Designing an antibody against ferrous iron transport protein A

The target is ferrous iron transport protein A, a small protein associated with bacterial iron uptake.

Target sequence: MRRRHRGGRRGHQHGHGKARDLYGACVGKQYTVEEVPATALLSCLGICPKSVVRKKYCYRMGGPVLLQVGSREVAVGKDIASQIIVREV

The binder is an antibody Fv, numbered sequentially along each chain.

Starting design: VH: EVQLVQSGGDLVQPGGSLRLSCAVSGFTIRKYIMTWVRQAPGRGLEWVSLIWEVGVPDYADSVKGRFTISRDNSKNTLYLQMNSLRVEDTAVYYCARYNDDEDSSGYLEYWGQGTLVTVSS VL: DIQMTQSPSALSASVGDRVTITCQASQDIRDYLNWYQQKPGKAPKLLIYDASKLHTGVPSRFSGGGSGTDFTFTISSLQPEDIATYYCHQVRELPGTFGQGTKVELK

Backbone model:
Amino acid sequence: MRRRHRGGRRGHQHGHGKARDLYGACVGKQYTVEEVPATALLSCLGICPKSVVRKKYCYRMGGPVLLQVGSREVAVGKDIASQIIVREV
Amino acid sequence: EVQLVQSGGDLVQPGGSLRLSCAVSGFTIRKYIMTWVRQAPGRGLEWVSLIWEVGVPDYADSVKGRFTISRDNSKNTLYLQMNSLRVEDTAVYYCARYNDDEDSSGYLEYWGQGTLVTVSS
Amino acid sequence: DIQMTQSPSALSASVGDRVTITCQASQDIRDYLNWYQQKPGKAPKLLIYDASKLHTGVPSRFSGGGSGTDFTFTISSLQPEDIATYYCHQVRELPGTFGQGTKVELK
């Protein structure tokens, strides 16, 4: 698998424990999911409130976010990732 | 010897469907961002769709919901399924591959020969 | 979407002339800009990437410059084989938009 670290995004940090969108969140950290858009697909992938995910990579050109969810890697598009609200663990 | 060999272009009526193929040799398509770019007769280039290495697709707004990019990794072939075709979809369609250099922003390094799709009432 | 405005739309020049084409982005794209050459009936060919870097095998008479929103593409001494249409292409974000093209013809 080829990874594109050049496309990674650092989120704006506004203070300790602040919730923010997953797309803008810093790469390489773990997050607790607080909110998800209403879709059965995310819950089937293990992405639901109180889940812990790690943001592994953000593809260039506004591409998807690569997450570690348990033992699985899951790719989530920018539009959906921008609607997922997380808090740093 | 990288080659991208395209097929599937045709004359179709509005509302029709067509599947374009881009058969690849010289690299494994699963490892790369693969792209469709089109060019209406006498016009400029327009990005249509791409598929990321991890299999996530993205589409231009003008084709979203009507076109589906896909790949068959066992056949090393990229596809574009085009449904609900419109006259304005008339163009030469190119498949292309982005470079794999992480230190560059990205460029379309290899291109297919193009295939003409004509949508005519 | 990021709009790419290319100038001029067409030009005529003699062999040996210096040719300059400009491309303006509607917002900052840093150096995420590429230049392609397209001859009639052929697929585009990459010449310049990352605004100023020459792709392998591209003659040194081709050059690119600029960053942010204003970019230039230059052929220092036009050759007969350079007759083509040239496109800029931004890759800062999707949709990766092209300029409308510049047709270069012999005078």
């Amino acid at each position: 698998m080829r990874r594109r670290h050049r496309g990674g995004r650092r989120g704006h940090q506004h203070g300790h424990g602040k919730a923010r969108d997953l797309y803008g969140a810093c790469v390489g950290k773990q997050y607790t999911v607080e909110e998800v858009p209403a879709t059965a697909l995310l819950s089937c992938l293990g992405i639901c409130p109180k889940s812990v995910v790690r943001k592994k990579y953000c593809y260039r050109m506004g591409g998807p976010v690569l997450l570690q969810v348990g033992s699985r890697e899951v790719a989530v598009g920018k539009d959906i990732a921008s609607q997922i609200i997380v808090r740093e663990v | 010897e990288v080659q991208l060999v395209q097929s599937g272009g045709d004359l179709v009526q509005p509302g029709g469907s067509l599947r374009l193929s881009c058969a690849v040799s010289g690299f494994t398509i699963r490892k790369y961002i693969m792209t469709w770019v089109r060019q209406a007769p006498g016009r400029g280039l327009e990005w249509v769709s791409l598929i990321w290495e991890v299999g996530v697709p993205d589409y231009a707004d003008s084709v979203k919901g009507r076109f589906t990019i896909s790949r068959d990794n066992s056949k090393n072939t990229l596809y574009l399924q085009m449904n609900s075709l419109r006259v304005e979809d008339t163009a030469v369609y190119y498949c292309a591959r982005y470079n794999d250099d992480e230190d560059s922003s990205g460029y379309l390094e290899y291109w297919g020969q193009g295939t003409l799709v004509t949508v005519s009432s | 979407d990021i709009q790419m405005t290319q100038s001029p739309s067409a030009l005529s020049a003699s062999v040996g002339d210096r040719v300059t084409i400009t491309c303006q982005a509607s917002q900052d794209i840093r150096d995420y800009l590429n230049w392609y050459q397209q001859k009639p009936g052929k697929a585009p060919k990459l010449l310049i990437y990352d605004a100023s870097k020459l792709h392998t095998g591209v003659p040194s008479r081709f050059s690119g410059g600029g960053s942010g929103t204003d970019f230039t593409f230059t052929i220092s001494s036009l050759q007969p084989e350079d007759i083509a249409t040239y496109y800029c292409h931004q890759v800062r974000e999707l949709p990766g938009t092209f300029g409308q093209g510049t047709k270069v013809e012999l005078k």

The target site comprises strand residues Y57, Y59, G63, P64, L66 and A75, plus loop residues R60 and M61. All structures and effects on binding here are a model's predictions, presumably reasonable, rather than measurements.

1. Heavy-chain I changes to T at position 33, where I grazes target R60 and M61. The complex is predicted to form more readily, making this the running best. T33 has no steady contact, but heavy-chain E53 gains a hydrogen bond to target Y59, and heavy-chain S104 a backbone bond to R60. The smaller side chain may let neighboring loops settle.

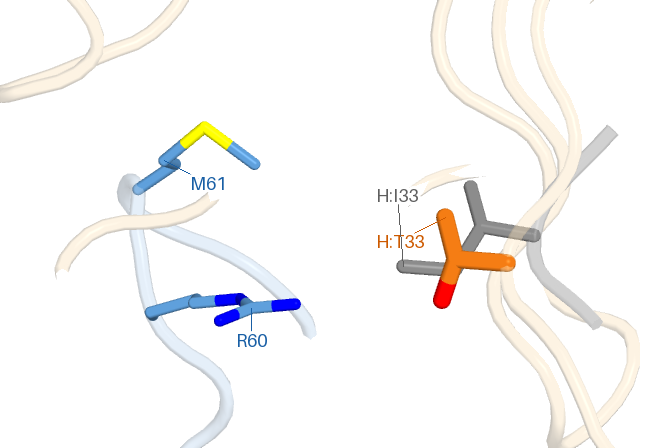
Heavy-chain I to T at position 33 beside target R60 and M61, with the old side chain gray, the new orange and the target blue. Throughout, dashed lines are the polar contacts of just the one model drawn; some don't hold up in repeat predictions, and the text doesn't count them.

2. The heavy chain takes Y to D at position 32 and W to E at 52. Y32 rests against target R2, while W52 spans target Y59, R60, M61, G63 and P64. The interface is likely far worse than that of the running best. No reliable pose emerges. Losing tryptophan's broad ring plausibly matters, though neither change is isolated.

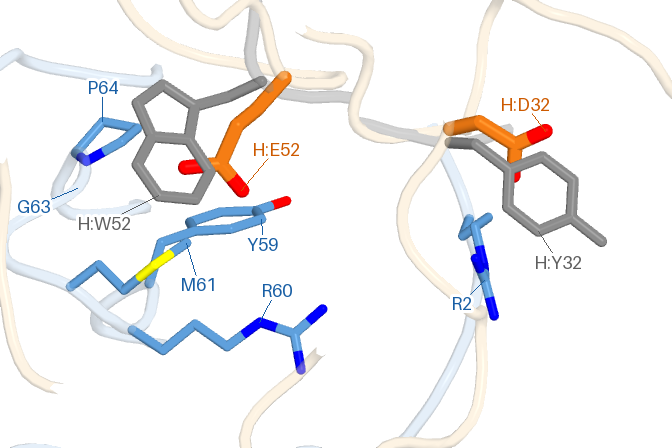
Heavy-chain Y to D at 32 and W to E at 52, laid onto the earlier pose, near target R2, Y59, M61 and P64.

3. Heavy-chain G, which brushes target R60, changes to E at position 106. Predicted affinity is about the same. E106 packs against target R60 and M61, so there seems to be room, but filling it with an acid brings no evident benefit.

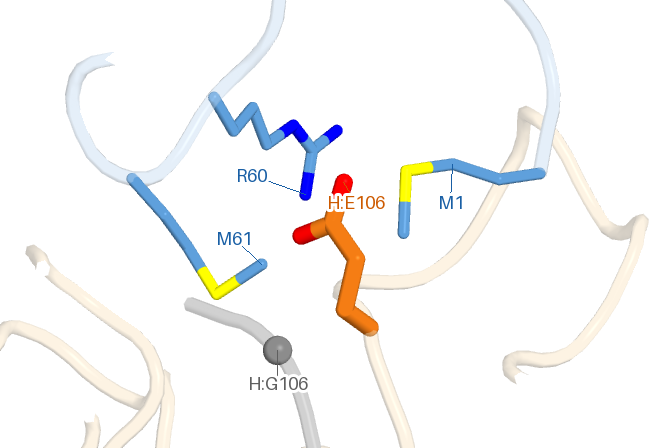
Heavy-chain G to E at 106, near target R60 and M61.

4. The heavy chain takes Y to F at position 98 and E to D at 102. Y98 touches target M61; E102 touches target R4 and hydrogen-bonds to Y57. Modelled binding tentatively improves, and both changes join the running best. F98 contacts R60 as well as M61, while D102 keeps only R4. Heavy-chain D100 gains a backbone bond to R60 as N99 loses one. A less polar ring may suit methionine, but neither change can claim the credit alone.

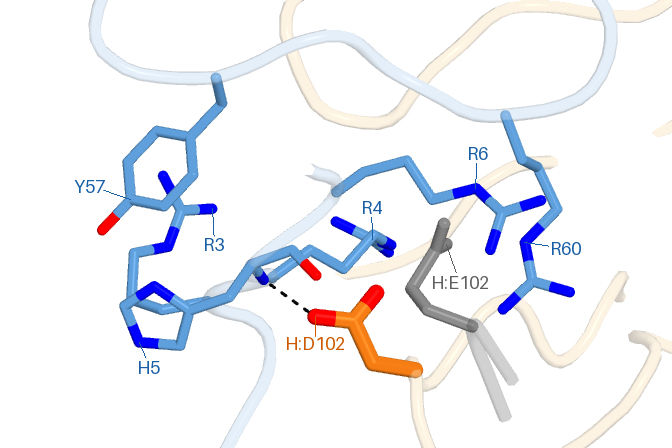
Heavy-chain E to D at 102, near target R4, Y57 and R60.

5. The heavy chain takes V to Q at position 56 and D to W at 100. V56 touches target P64 and A75; D100 makes backbone bonds to target R4 and R60. The model suggests this diminishes binding. Q56 keeps only P64, W100 has no steady contact, and heavy-chain W52 and F98 lose R60. The bulky ring may unsettle the loop around that arginine.

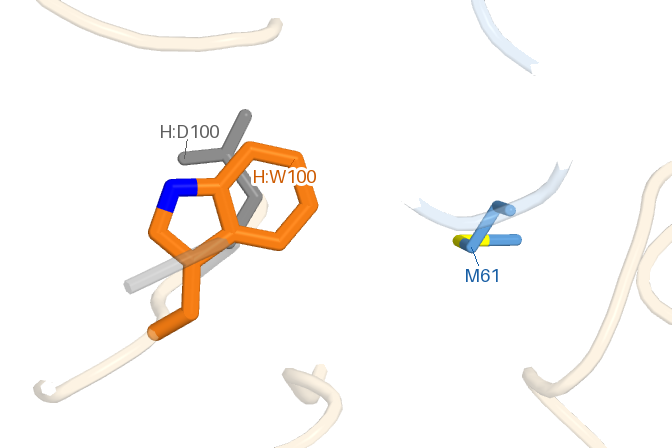
Heavy-chain D to W at 100, with the old binder laid onto the new pose, near target M61.

6. Heavy-chain K, which has no steady target contact, changes to Q at position 31. The complex is predicted to form about as readily. Q31 also makes none, which probably explains why removing the charge matters little.

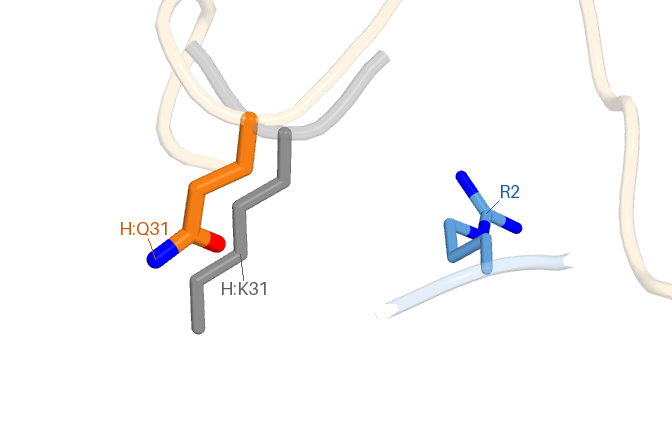
Heavy-chain K to Q at 31, near target R2.

7. This mutant combines heavy-chain D to T at position 101 with light-chain R to E at 92. D101 makes a backbone bond to target R60, and R92 grazes target M61. The interface likely matches that of the running best. T101 loses the bond and E92 still grazes M61, so neither original residue seems essential in this pose.

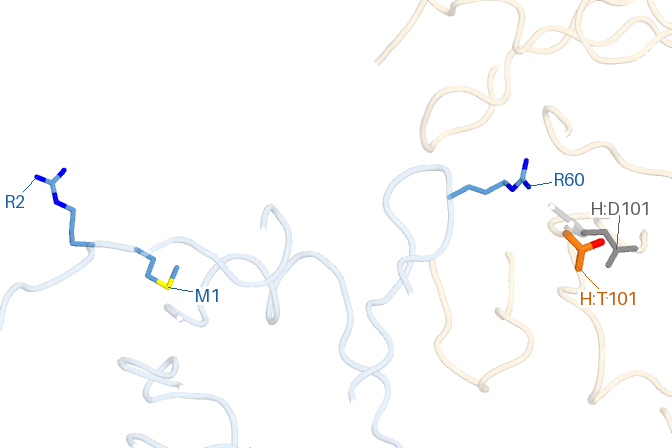
Heavy-chain D to T at 101, near target R2 and R60.

8. The heavy chain takes D to E at position 100 and D to L at 102. D100 bonds through backbone to target R4 and R60, and D102 touches R4. The prediction is a loss in affinity. E100 forms a salt bridge with R60 but loses those bonds, while L102 only skims R60. The new charge pair apparently cannot offset the lost contacts.

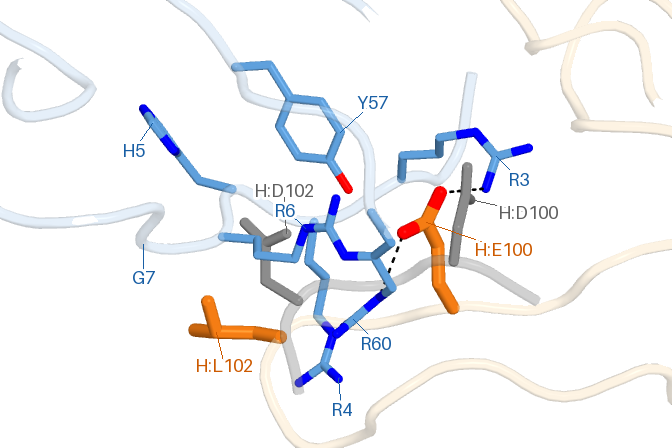
Heavy-chain D to E at 100 and D to L at 102, with the old binder laid onto the new pose, near target R4, Y57 and R60.

9. Light-chain Y, which has no steady target contact, changes to K at position 32. Modelled binding is tentatively unchanged. K32 likewise stays clear, probably too distant for its charge to matter.

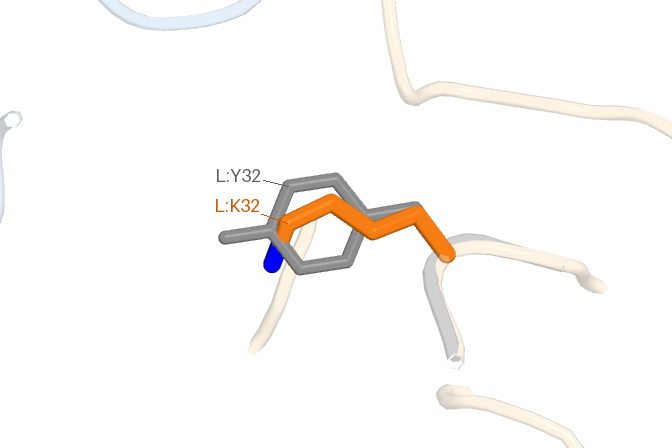
Light-chain Y to K at 32, with the old binder laid onto the new pose and no target residue close enough to draw.

10. The heavy chain takes E to P at position 53 and G to V at 106. E53 forms a salt bridge with target R3 and a hydrogen bond with Y59; G106 brushes target R60. The model suggests this enhances binding, and the mutant becomes the running best. P53 packs against Y59, V106 against R60 and M61, and the pose shifts. Heavy-chain N99 gains hydrogen bonds to R60, and heavy-chain D101 a backbone bond to Y57. Proline may stiffen its loop while valine adds nonpolar contact, but their contributions cannot be separated.

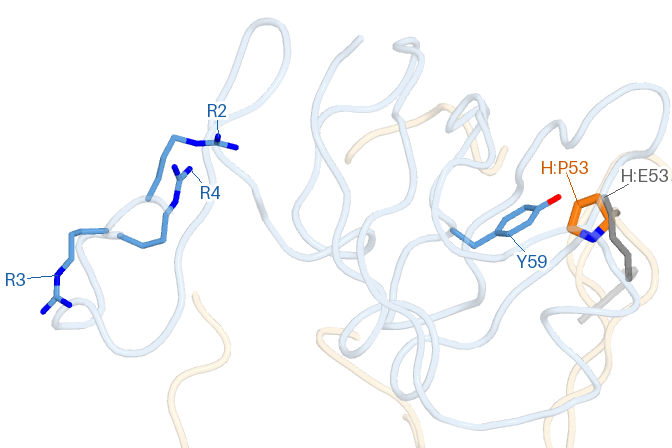
Heavy-chain E to P at 53, near target R3 and Y59.

11. Heavy-chain D, which makes a backbone bond to target R60, changes to I at position 103. The complex is predicted to form about as readily. I103 keeps the bond, suggesting that the main chain does the work here.

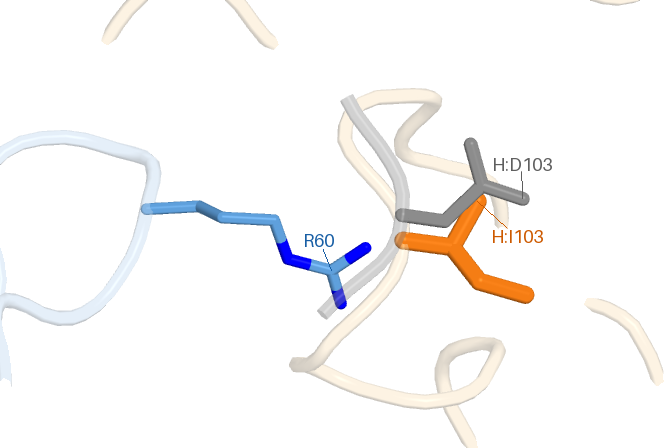
Heavy-chain D to I at 103, near target R60.

12. The heavy chain takes V to T at position 54 and D to L at 101. V54 touches target Y59 and L66; D101 contacts target Y57 and Y59 and forms a salt bridge with R60. The interface is likely far worse than that of the running best. T54 trades L66 for A75. L101 packs against Y59 and R60 without the bridge, and heavy-chain positions 101 and 102 lose their bonds to Y57. D101 may matter more since the pose shifted, although polar T54 could also be responsible.

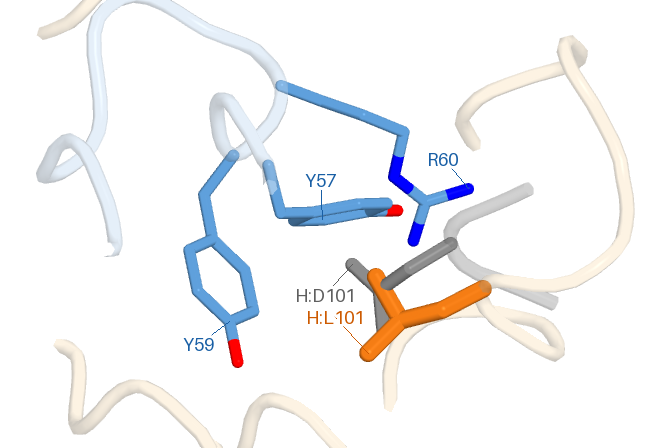
Heavy-chain D to L at 101, near target Y57, Y59 and R60.

13. This mutant combines heavy-chain S to Y at position 105 with light-chain L to Y at 94. S105 bonds through backbone to target R60; L94 does so to target M61 and also packs against it. Predicted affinity falls. Both tyrosines keep these contacts, but the pose shifts and heavy-chain D102 loses its backbone bond to target Y57, perhaps to accommodate the larger rings.

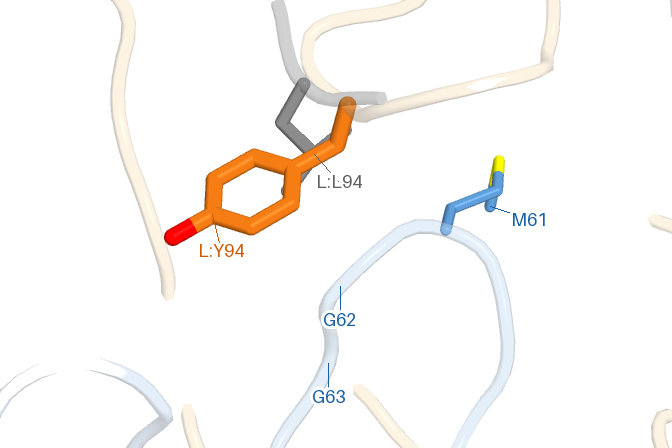
Light-chain L to Y at 94, with the old binder laid onto the new pose, near target M61, G62 and G63.

14. The heavy chain takes L to A at position 50 and P to V at 53. L50 grazes target M61, and P53 rests against target Y59. Modelled binding is tentatively reduced. A50 loses contact, V53 keeps Y59, and heavy-chain D102 loses its backbone bond to target Y57. A looser loop or a gap beside M61 could be responsible.

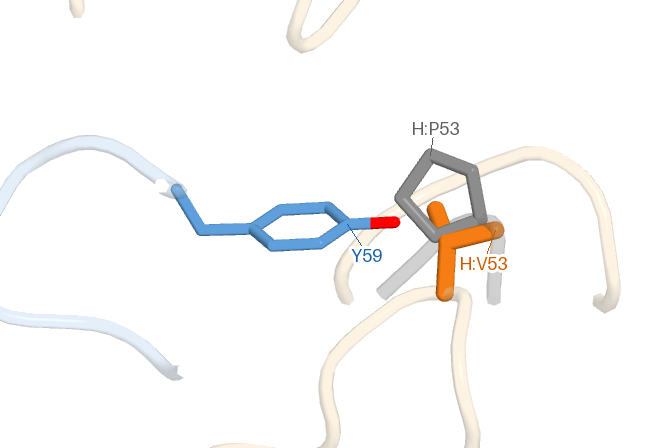
Heavy-chain P to V at 53, near target Y59.

15. Heavy-chain V, which touches target Y59 and L66, changes to L at position 54. The model suggests this diminishes binding. L54 keeps only L66, and heavy-chain D102 loses its backbone bond to target Y57. Both side chains are nonpolar, so valine's compact shape probably fits better.

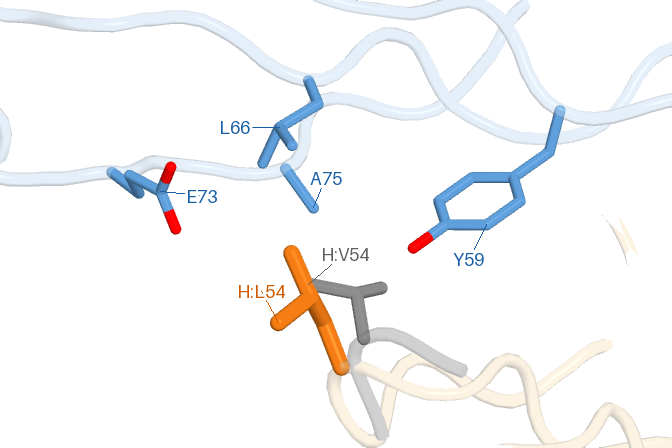
Heavy-chain V to L at 54, near target Y59, L66 and A75.

16. The heavy chain takes F to D at position 98 and S to E at 105. F98 packs against target M61, and S105 bonds through backbone to target R60. The complex is predicted to form much less readily. Neither acid holds a steady contact, and the pose shifts, separating heavy-chain W52 from M61 and N99 from R60. Methionine's surroundings probably tolerate charge poorly in place of the ring.

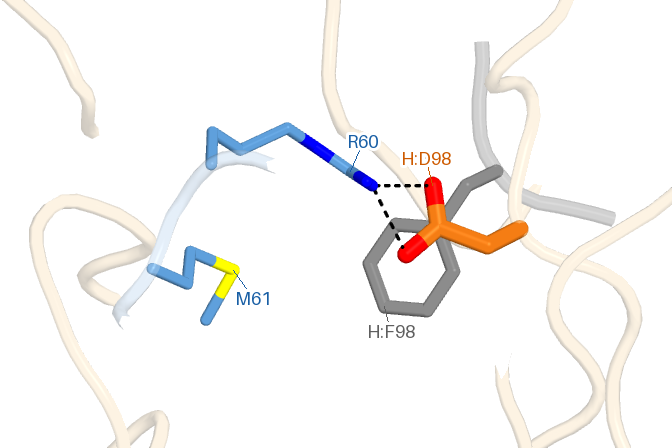
Heavy-chain F to D at 98, near target R60 and M61.

17. The heavy chain takes V to H at position 54 and N to I at 99. V54 touches target Y59 and L66, while N99 hydrogen-bonds to target R60. The interface is likely far worse than that of the running best. H54 trades Y59 for A75, I99 has no steady contact, and heavy-chain D100 and D101 lose backbone bonds. Both the nonpolar fit and the polar network appear disturbed.

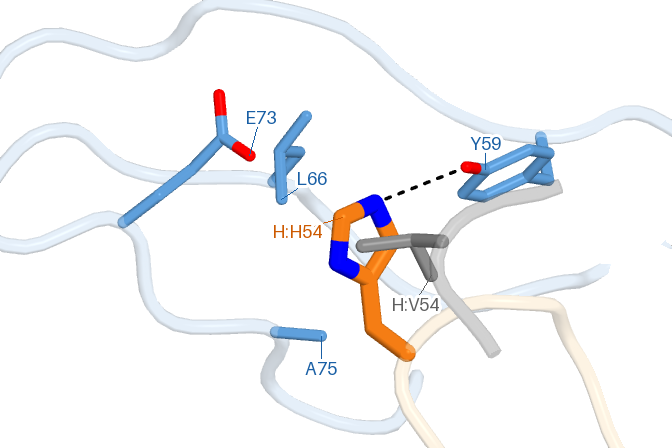
Heavy-chain V to H at 54, near target Y59, L66 and A75.

18. This mutant combines heavy-chain W to M at position 52 with light-chain L to M at 94. W52 covers target Y59, M61, G63 and P64, and L94 holds target M61. The prediction is a large loss in affinity. No reliable pose emerges. Flexible methionine probably cannot replace the flat ring, though the light-chain change may contribute.

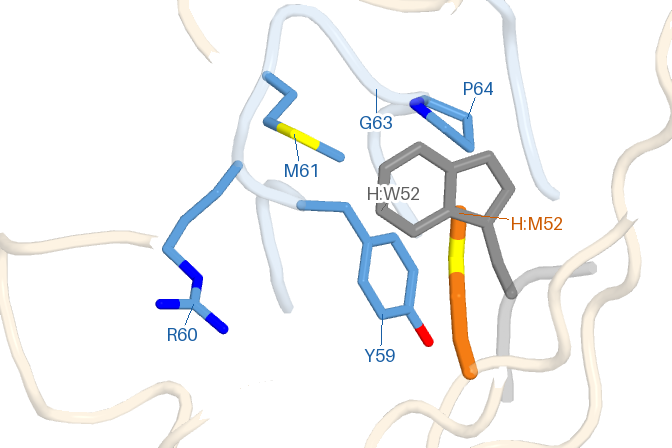
Heavy-chain W to M at 52, near target Y59, M61, G63 and P64.

The best design overall is mutant 10, carrying heavy-chain T33, P53, F98, D102 and V106. It is predicted to bind far better than the starting design, with moderate confidence in its interface.

Final design: VH: EVQLVQSGGDLVQPGGSLRLSCAVSGFTIRKYTMTWVRQAPGRGLEWVSLIWPVGVPDYADSVKGRFTISRDNSKNTLYLQMNSLRVEDTAVYYCARFNDDDDSSVYLEYWGQGTLVTVSS VL: DIQMTQSPSALSASVGDRVTITCQASQDIRDYLNWYQQKPGKAPKLLIYDASKLHTGVPSRFSGGGSGTDFTFTISSLQPEDIATYYCHQVRELPGTFGQGTKVELK

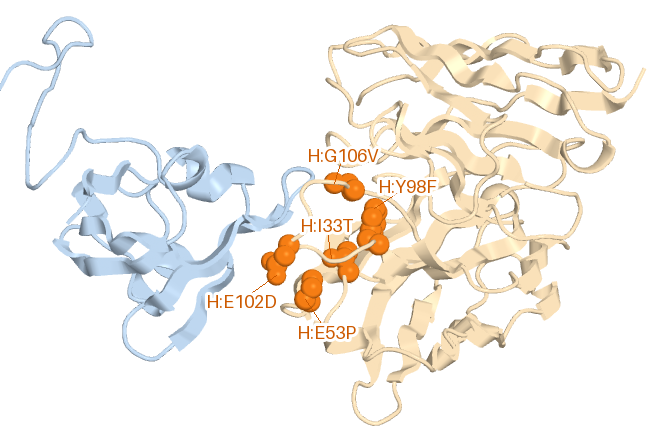
The final complex, with the target pale blue, the binder pale orange and side chains that differ from the start as orange spheres.

The predictions favor nonpolar cover over target Y59, M61, P64 and L66: a broad ring at heavy-chain 52, compact P53, V54 and V56 beside it, and heavy-chain F98, V106 and light-chain L94 around M61. A small residue, T, is preferred to I at heavy-chain 33.

For target R60 and Y57, they favor hydrogen bonds, many through backbone, from heavy-chain positions 99 to 105. Short polar residues suit 99 to 102, with D101 supplying a salt bridge, while 103 tolerates isoleucine.

The predictions argue against replacing heavy-chain W52, enlarging V54, putting charge at 98, or adding nonpolar bulk at 99 to 102. Of these warnings, only the one at 54 rests on an isolated change. Adding acids simply because the target is rich in arginine brings no consistent predicted gain.